# Substitutions in a nanobody designed against a BrnT family toxin

The target is a BrnT family toxin from Actinomycetes.

Target sequence: MGYEWAPSLLDKLAGIEAYEVRQVLEEKRPRLPRPAVGGDGVQVLTVWGRTRAGRRLIVVLRPTDNDLDWLIVGAREMTADQAAEYDRWEADRG

Starting nanobody (both chains are numbered sequentially, without an antibody numbering scheme): QVQLQESGGGLVQPGGSLRLSCAASGRTEDAFAASWFRQAPGKEREFVAVAFFNPVSKFYADSVQGRFTVSRDDAKNTVYLQMNSLKPEDTAVYYCAIYGSDDYGEAVEYWGQGTQVTVSA

Structure prediction before any mutation:
């Protein structure tokens, strides 16, 4: 799978580094891809996962014209509620 | 509002192929994506693949990339998982999910009952 950055997103990633996003998307750790609808009504693929340092992120992807490539349109830390949901999923992995 | 019927599972030898089907019925016009998950006995449920319908985009777990293909037949409201080069570690119950929006713009998901895939000599 290929990833492209949305225009100007790197200038807008407050408190999250580009390498942290790539760690969630490309390194072999558990991650949970979840289709979702954003606050603006746009359909997105969220990818829930941890950075190498254990930081809990949600990376937001949109489909592209190339069916194996994704556009990175956002990244944020999980909220407390999201972290609790993710931790339950991760713990059920047994 | 959406009912899913999975089929196509069975017993296959290592290196073989299977195609799973997930037929959707009911209120399907708001569906925008489908996924496959699997669960082996004593293991966690794990993500396999997801496809968005328009535009088409696909995301695969590392363990199946290059061997499995997710696709959709719009006319039949059916999602497929073509599984090639099957290995014993692919043995699991495979679940289909369909993702849509409710009347309030919230994401909703519907799950099937699962179909068994067994890869054994």

All structures and effects on binding described here come from computational prediction, not from measurement.

## Ser57→Asn

Ser57, in the nanobody's CDR2, lies against the target's Pro63 and Trp70 and hydrogen-bonds to the backbone of Thr64. The predicted effect of putting Asn here is positive, and this variant becomes the current lead.

Asn57 keeps those interactions, reaches the target's Asp67, and adds hydrogen bonds to Trp70 and the backbone of Asn66 and Asp69. An amide can both donate and accept hydrogen bonds, which probably suits the exposed backbone of this target loop. Elsewhere, a salt bridge between framework Glu44 and the target's Arg93 is lost.

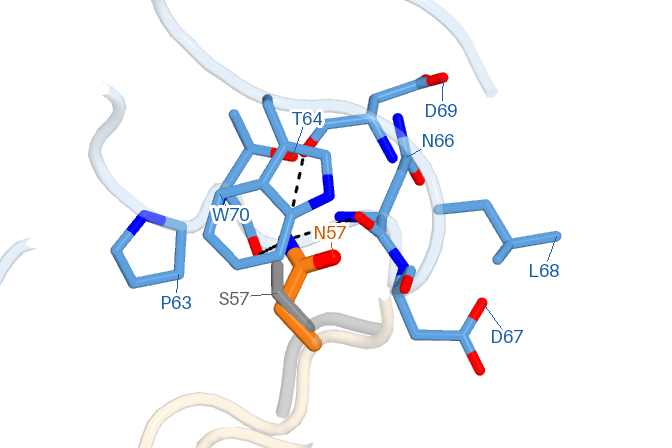
Ser57→Asn beside target residues Pro63, Thr64, Asn66, Asp69 and Trp70, with the old side chain in gray, the new one in orange and the target's residues in blue. Throughout, dashed lines are the polar contacts of just the one model drawn; the text goes by what most predictions agree on, which may be fewer bonds.

## Phe32→Gln and Ala107→Leu

Phe32 in CDR1 covers the target's Pro35, Ala36, Val37 and Gln43, while Ala107 in CDR3 meets Ala36. Together, the substitutions are predicted to be very harmful, so the current lead stays.

Gln32 only grazes the target's Gln43, Leu107 makes little contact, and Asn57 loses some hydrogen bonds. Removing an aromatic ring from a mostly nonpolar strand is a plausible cause, though neither substitution is tested alone.

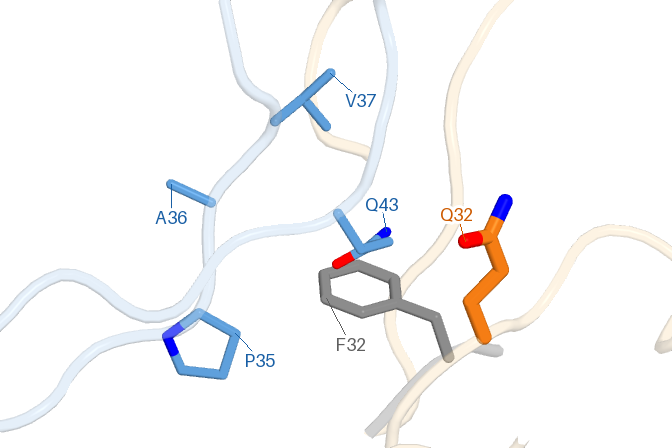
Phe32→Gln with the target's Pro35, Ala36, Val37 and Gln43.

## Phe52→Ile and Ser101→Phe

Phe52 in CDR2 sits among the target's Pro35, Gln43, Val44, Leu45, Pro63 and Trp70. Ser101 in CDR3 just brushes the target's Val37. This pair has a negative predicted effect and is dropped.

Phe101 does settle against Val37, but Ile52 no longer reaches the target's Gln43, Val44 or Leu45, and Asn57 again gives up hydrogen bonds. The likely problem is that Ile cannot span the surface that the ring covers.

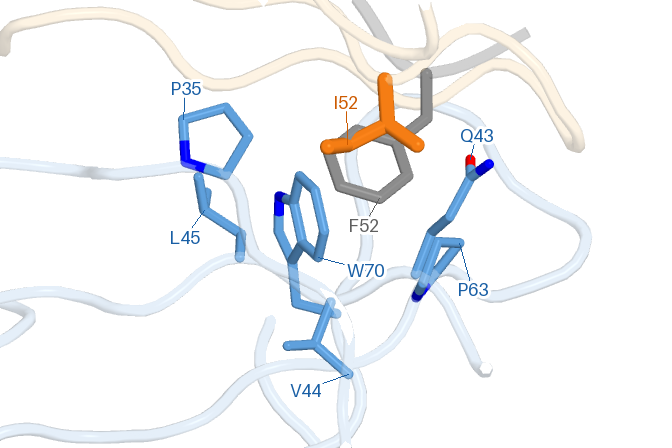
Phe52→Ile with the target's Pro35, Gln43, Val44, Leu45, Pro63 and Trp70.

## Phe52→Glu

Here the same Phe, lying between the target's Leu45, Pro63 and Trp70, is replaced on its own. Glu is predicted to be very harmful, and the current lead keeps Phe.

Glu52 has only faint contact with the target's Gln43, Val44 and Leu45, and nearby binder residue Pro55 comes away from Pro63. A carboxylate is costly to remove from water, and this largely hydrophobic patch probably offers little in return.

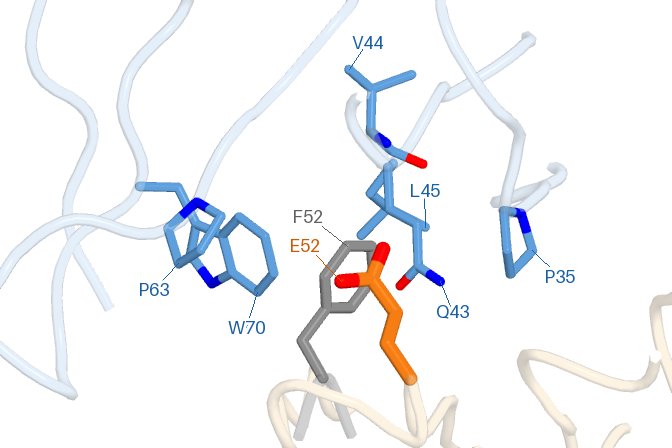
Phe52→Glu with the target's Gln43, Val44, Leu45, Pro63 and Trp70.

## Phe59→Ile

Phe59 in CDR2 touches the target's Met1, Tyr3, Pro33, Leu45, Val47, Leu61 and Trp70. With Ile, the predicted effect is strongly negative, so Phe stays.

Ile59 retains only the target's Met1, Leu45 and Trp70, and neighboring binder residue Tyr60 loses contact with Leu68. Since both side chains are hydrophobic, the difference probably lies in the reach and flat shape of the ring.

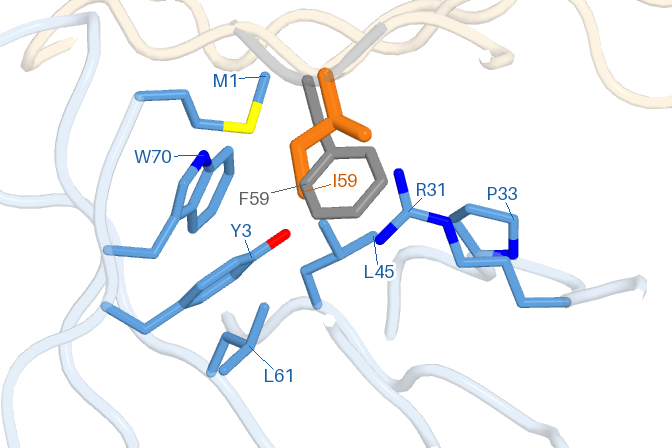
Phe59→Ile with the target's Met1, Tyr3, Pro33, Leu45, Leu61 and Trp70.

## Phe32→Tyr and Phe52→Asn

The binder's Phe32 lies along the target strand from Pro35 to Val37, and Phe52 occupies the patch around Leu45 and Trp70. Changing both is predicted to be very harmful, and neither substitution is kept.

Tyr32 preserves the contacts of Phe32, whereas Asn52 only skims its surroundings and Asn57 loses much of its hydrogen bonding. That points to the small polar residue at 52, although the pairing leaves Tyr32's own effect unknown.

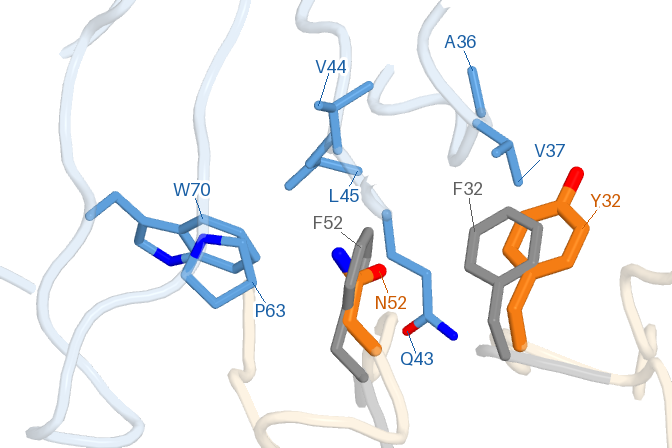
Phe32→Tyr and Phe52→Asn with the target's Ala36, Val37, Gln43, Leu45, Pro63 and Trp70.

## Tyr99→Phe and Ser101→Asp

In CDR3, Tyr99 rests on the target's Pro35, and Ser101 lightly touches Val37. The variant is predicted to be harmless but no improvement, so the current lead is unchanged.

Phe99 still meets Pro35, suggesting that this contact does not need the hydroxyl. Asp101 lies against Val37 and hydrogen-bonds to the target's Gln43, while Phe52 loses touch with Gln43. Gains and losses may simply cancel.

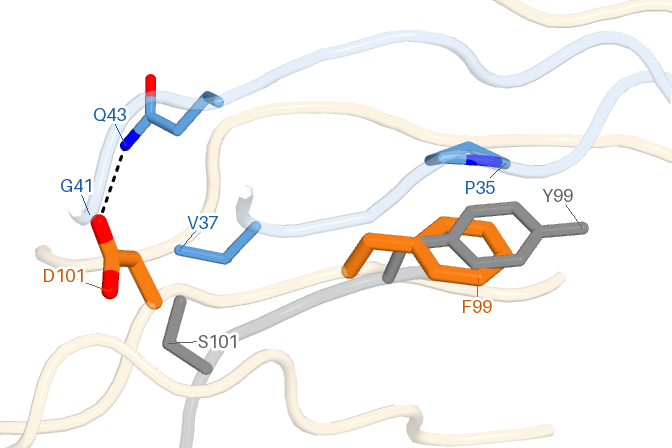
Tyr99→Phe and Ser101→Asp with the target's Pro35, Val37, Gly41 and Gln43.

## Gly105→Asn and Ala107→Val

Also in CDR3, Gly105 makes marginal contact with the target's Val37, and Ala107 sits against Ala36. The predicted effect is positive, and the variant takes over as the current lead, carrying Asn57 with it.

Asn105 now reaches Gly41 in a glycine-rich target loop, while Val107 only grazes Pro35, Ala36 and Val37. The added loop contact may help, but these small changes do not clearly explain the gain or show which substitution provides it.

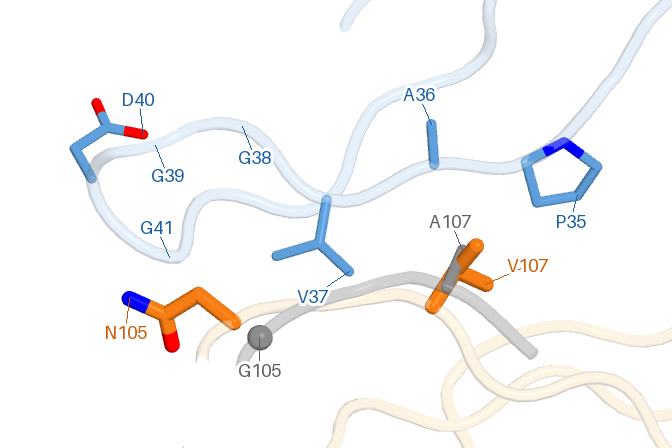
Gly105→Asn and Ala107→Val with the target segment from Pro35 to Gly41.

## Lys58→Arg and Ser101→Asn

Lys58 in CDR2 uses its backbone to hydrogen-bond to the target's Asp67 and Trp70, and Ser101 still hardly reaches Val37. These substitutions are predicted to be helpful, and both enter the current lead.

Arg58 keeps backbone hydrogen bonds to the same partners and adds a salt bridge with Asp67, whose carboxylate is a good match for a guanidinium group. Asn101 contacts Val37 and hydrogen-bonds to the backbone of the target's Gly41. In addition, Asn57 bonds to the target's Leu68 backbone and Val107 settles onto Ala36. Either substitution, or both, could account for the gain.

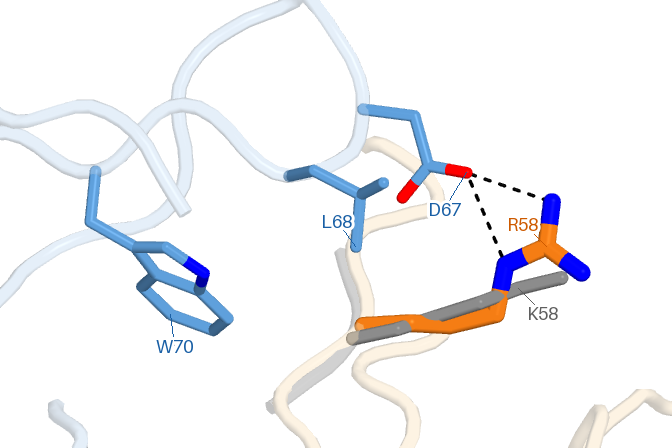
Lys58→Arg with the target's Asp67, Leu68 and Trp70.

## Phe52→Trp and Val107→Leu

In the current lead, Phe52 touches the target's Pro35, Val44, Leu45, Pro63 and Trp70, and Val107 touches Ala36. Enlarging both is predicted to be harmless, with no real gain, so the variant is not adopted.

Trp52 covers much the same patch, trading Pro35 for Gln43, and Leu107 spreads across Pro35, Ala36 and Val37. The binder's Asn101 switches its hydrogen bond from Gly41 to Gln43. Position 52 appears to tolerate another large aromatic, at least alongside Leu107.

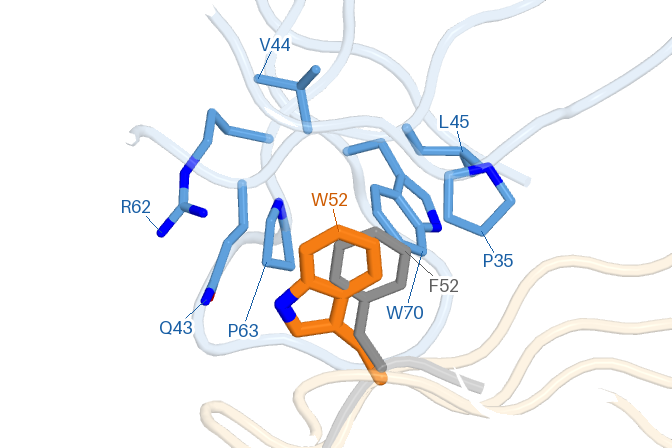
Phe52→Trp with the target's Pro35, Gln43, Val44, Leu45, Pro63 and Trp70.

## Arg58→Thr

The binder's Arg58 forms a salt bridge with the target's Asp67 and backbone hydrogen bonds to Asp67 and Trp70. Thr has a negative predicted effect, and Arg is retained.

Only the bond to Trp70 survives, and Asn57 loses its bond to the target's Leu68. A short, neutral side chain cannot replace the charge pairing, so this single substitution supports a role for Arg58 in holding the acidic loop.

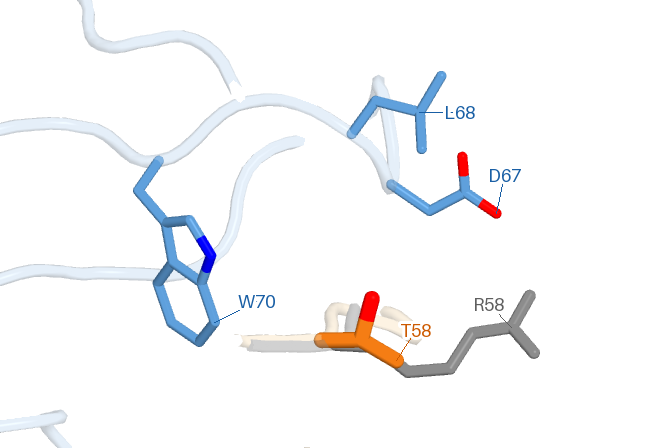
Arg58→Thr with the target's Asp67, Leu68 and Trp70.

## Phe52→Ile

Ile is now tried alone in place of Phe52, whose ring bridges the target's Pro35, Val44, Leu45, Pro63 and Trp70. It is predicted to be harmful and is not kept.

Of those partners, Ile52 holds only Trp70. Framework Glu44 regains its salt bridge with the target's Arg93, evidently without making up the loss. With the substitution isolated, hydrophobicity alone looks insufficient at 52.

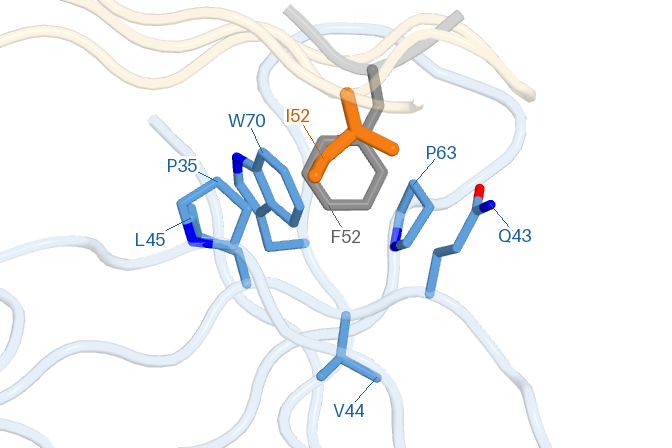
Phe52→Ile with the target's Pro35, Val44, Leu45, Pro63 and Trp70.

## Pro55→Ser

Pro55 in CDR2 nestles against the target's Pro63, Thr64 and Asp65. The predicted effect of Ser is strongly negative, leaving the current lead in place.

Ser55 touches only Pro63, and Asn57 loses its hydrogen bonds to the target's Leu68 and Trp70. Proline restricts the backbone, so it may both supply a contact surface and hold CDR2 in a shape that positions its neighbors.

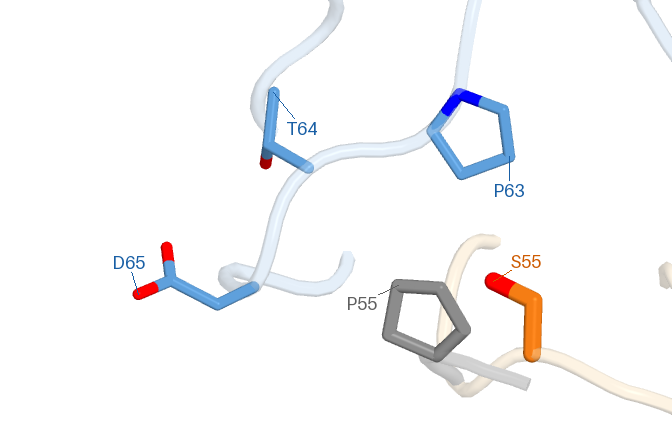
Pro55→Ser with the target's Pro63, Thr64 and Asp65.

## Arg58→Lys and Asn101→Arg

Arg58 pairs with the target's Asp67, while Asn101 touches Val37 and bonds to the Gly41 backbone. This combination is predicted to be harmful and is set aside.

Lys58 keeps backbone hydrogen bonds but forms no salt bridge, despite its positive charge. Arg101 stays against Val37 without bonding to Gly41. Each position loses a polar interaction, and either loss could matter.

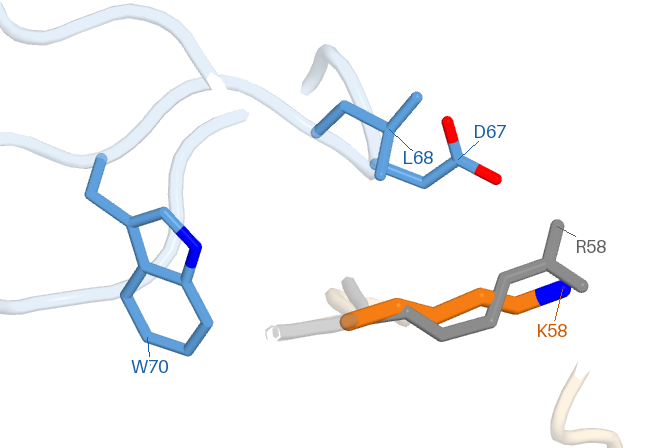
Arg58→Lys with the target's Asp67, Leu68 and Trp70.

## Arg58→Lys and Val107→Ala

This variant restores starting residues in place of Arg58, the partner of the target's Asp67, and Val107, which contacts Ala36. The predicted effect is negative, so the current lead stands.

Ala107 still meets Ala36 and also touches Val37. The salt bridge disappears again, along with the bonds from Asn57 to the target's Leu68 and from Asn101 to Gly41. This fits a preference for Arg at 58, though Ala107 may contribute.

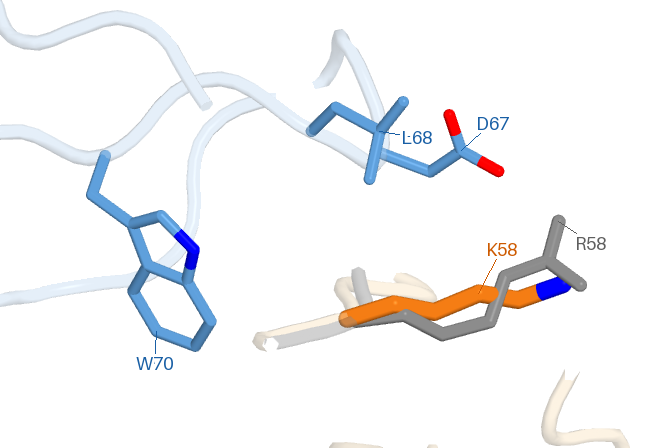
Arg58→Lys beside target residues Asp67, Leu68 and Trp70.

## Pro55→Val and Phe59→Leu

Pro55 rests on the target's Pro63, Thr64 and Asp65, and Phe59 contacts Met1, Tyr3, Pro33, Leu45, Leu61 and Trp70. The pair is predicted to be harmful, and neither is carried forward.

Val55 has no stable contact with the target, and Leu59 loses Met1, Tyr3 and Leu61. Both changes probably loosen the fit of CDR2, consistent with the earlier single substitutions at these positions.

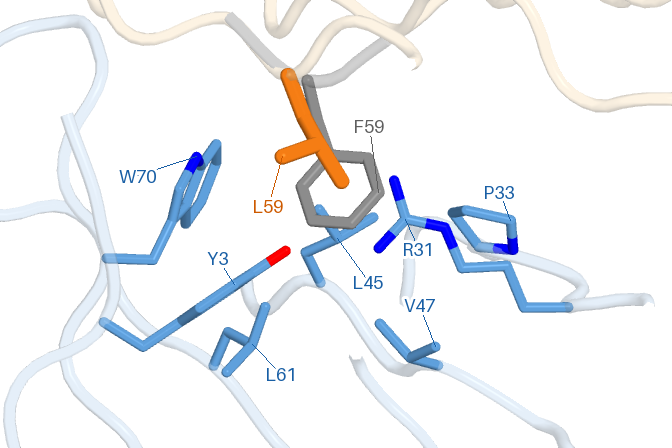
Phe59→Leu with the target's Tyr3, Pro33, Leu45, Leu61 and Trp70.

## The best design and what this target favors

The best design combines Ser57→Asn, Lys58→Arg, Ser101→Asn, Gly105→Asn and Ala107→Val. Its interface is modelled with confidence, and it is predicted to bind far better than the starting nanobody.

Final sequence: QVQLQESGGGLVQPGGSLRLSCAASGRTEDAFAASWFRQAPGKEREFVAVAFFNPVNRFYADSVQGRFTVSRDDAKNTVYLQMNSLKPEDTAVYYCAIYGNDDYNEVVEYWGQGTQVTVSA

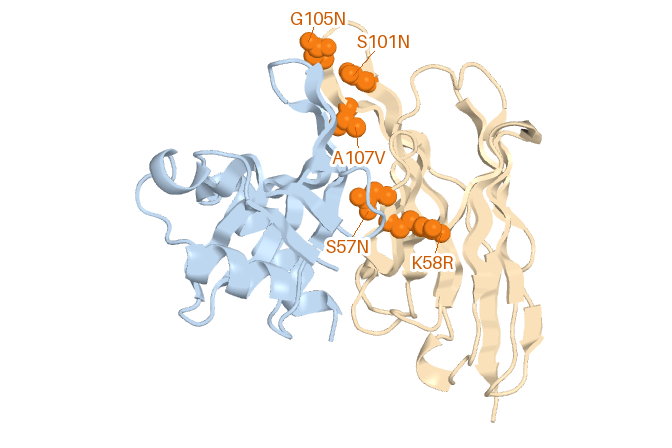
The whole final complex, with the target in pale blue, the binder in pale orange and side chains that differ from the start as orange spheres.

The predictions favor an interface built around CDR2. Binder positions 52 and 59 need broad aromatic side chains over the hydrophobic surface around the target's Leu45 and Trp70. Phe suits both, and Trp appears tolerable at 52. Beside them, the predictions favor Pro55 against the target's Pro63 to Asp65, Asn57 for hydrogen bonds to the loop backbone, and Arg58 for a salt bridge with Asp67.

Evidence for the other loops comes only from paired substitutions. It supports keeping an aromatic at binder position 32 over the target's Pro35 and Val37, Asn at 101 and 105 near Gly41, and a nonpolar residue such as Val at 107 beside Ala36.

The changes to avoid, as modelled, are aliphatic replacements at 52 or 59, acidic or small polar residues at 52, loss of Pro55, and side chains at 58 that fail to pair with the target's Asp67.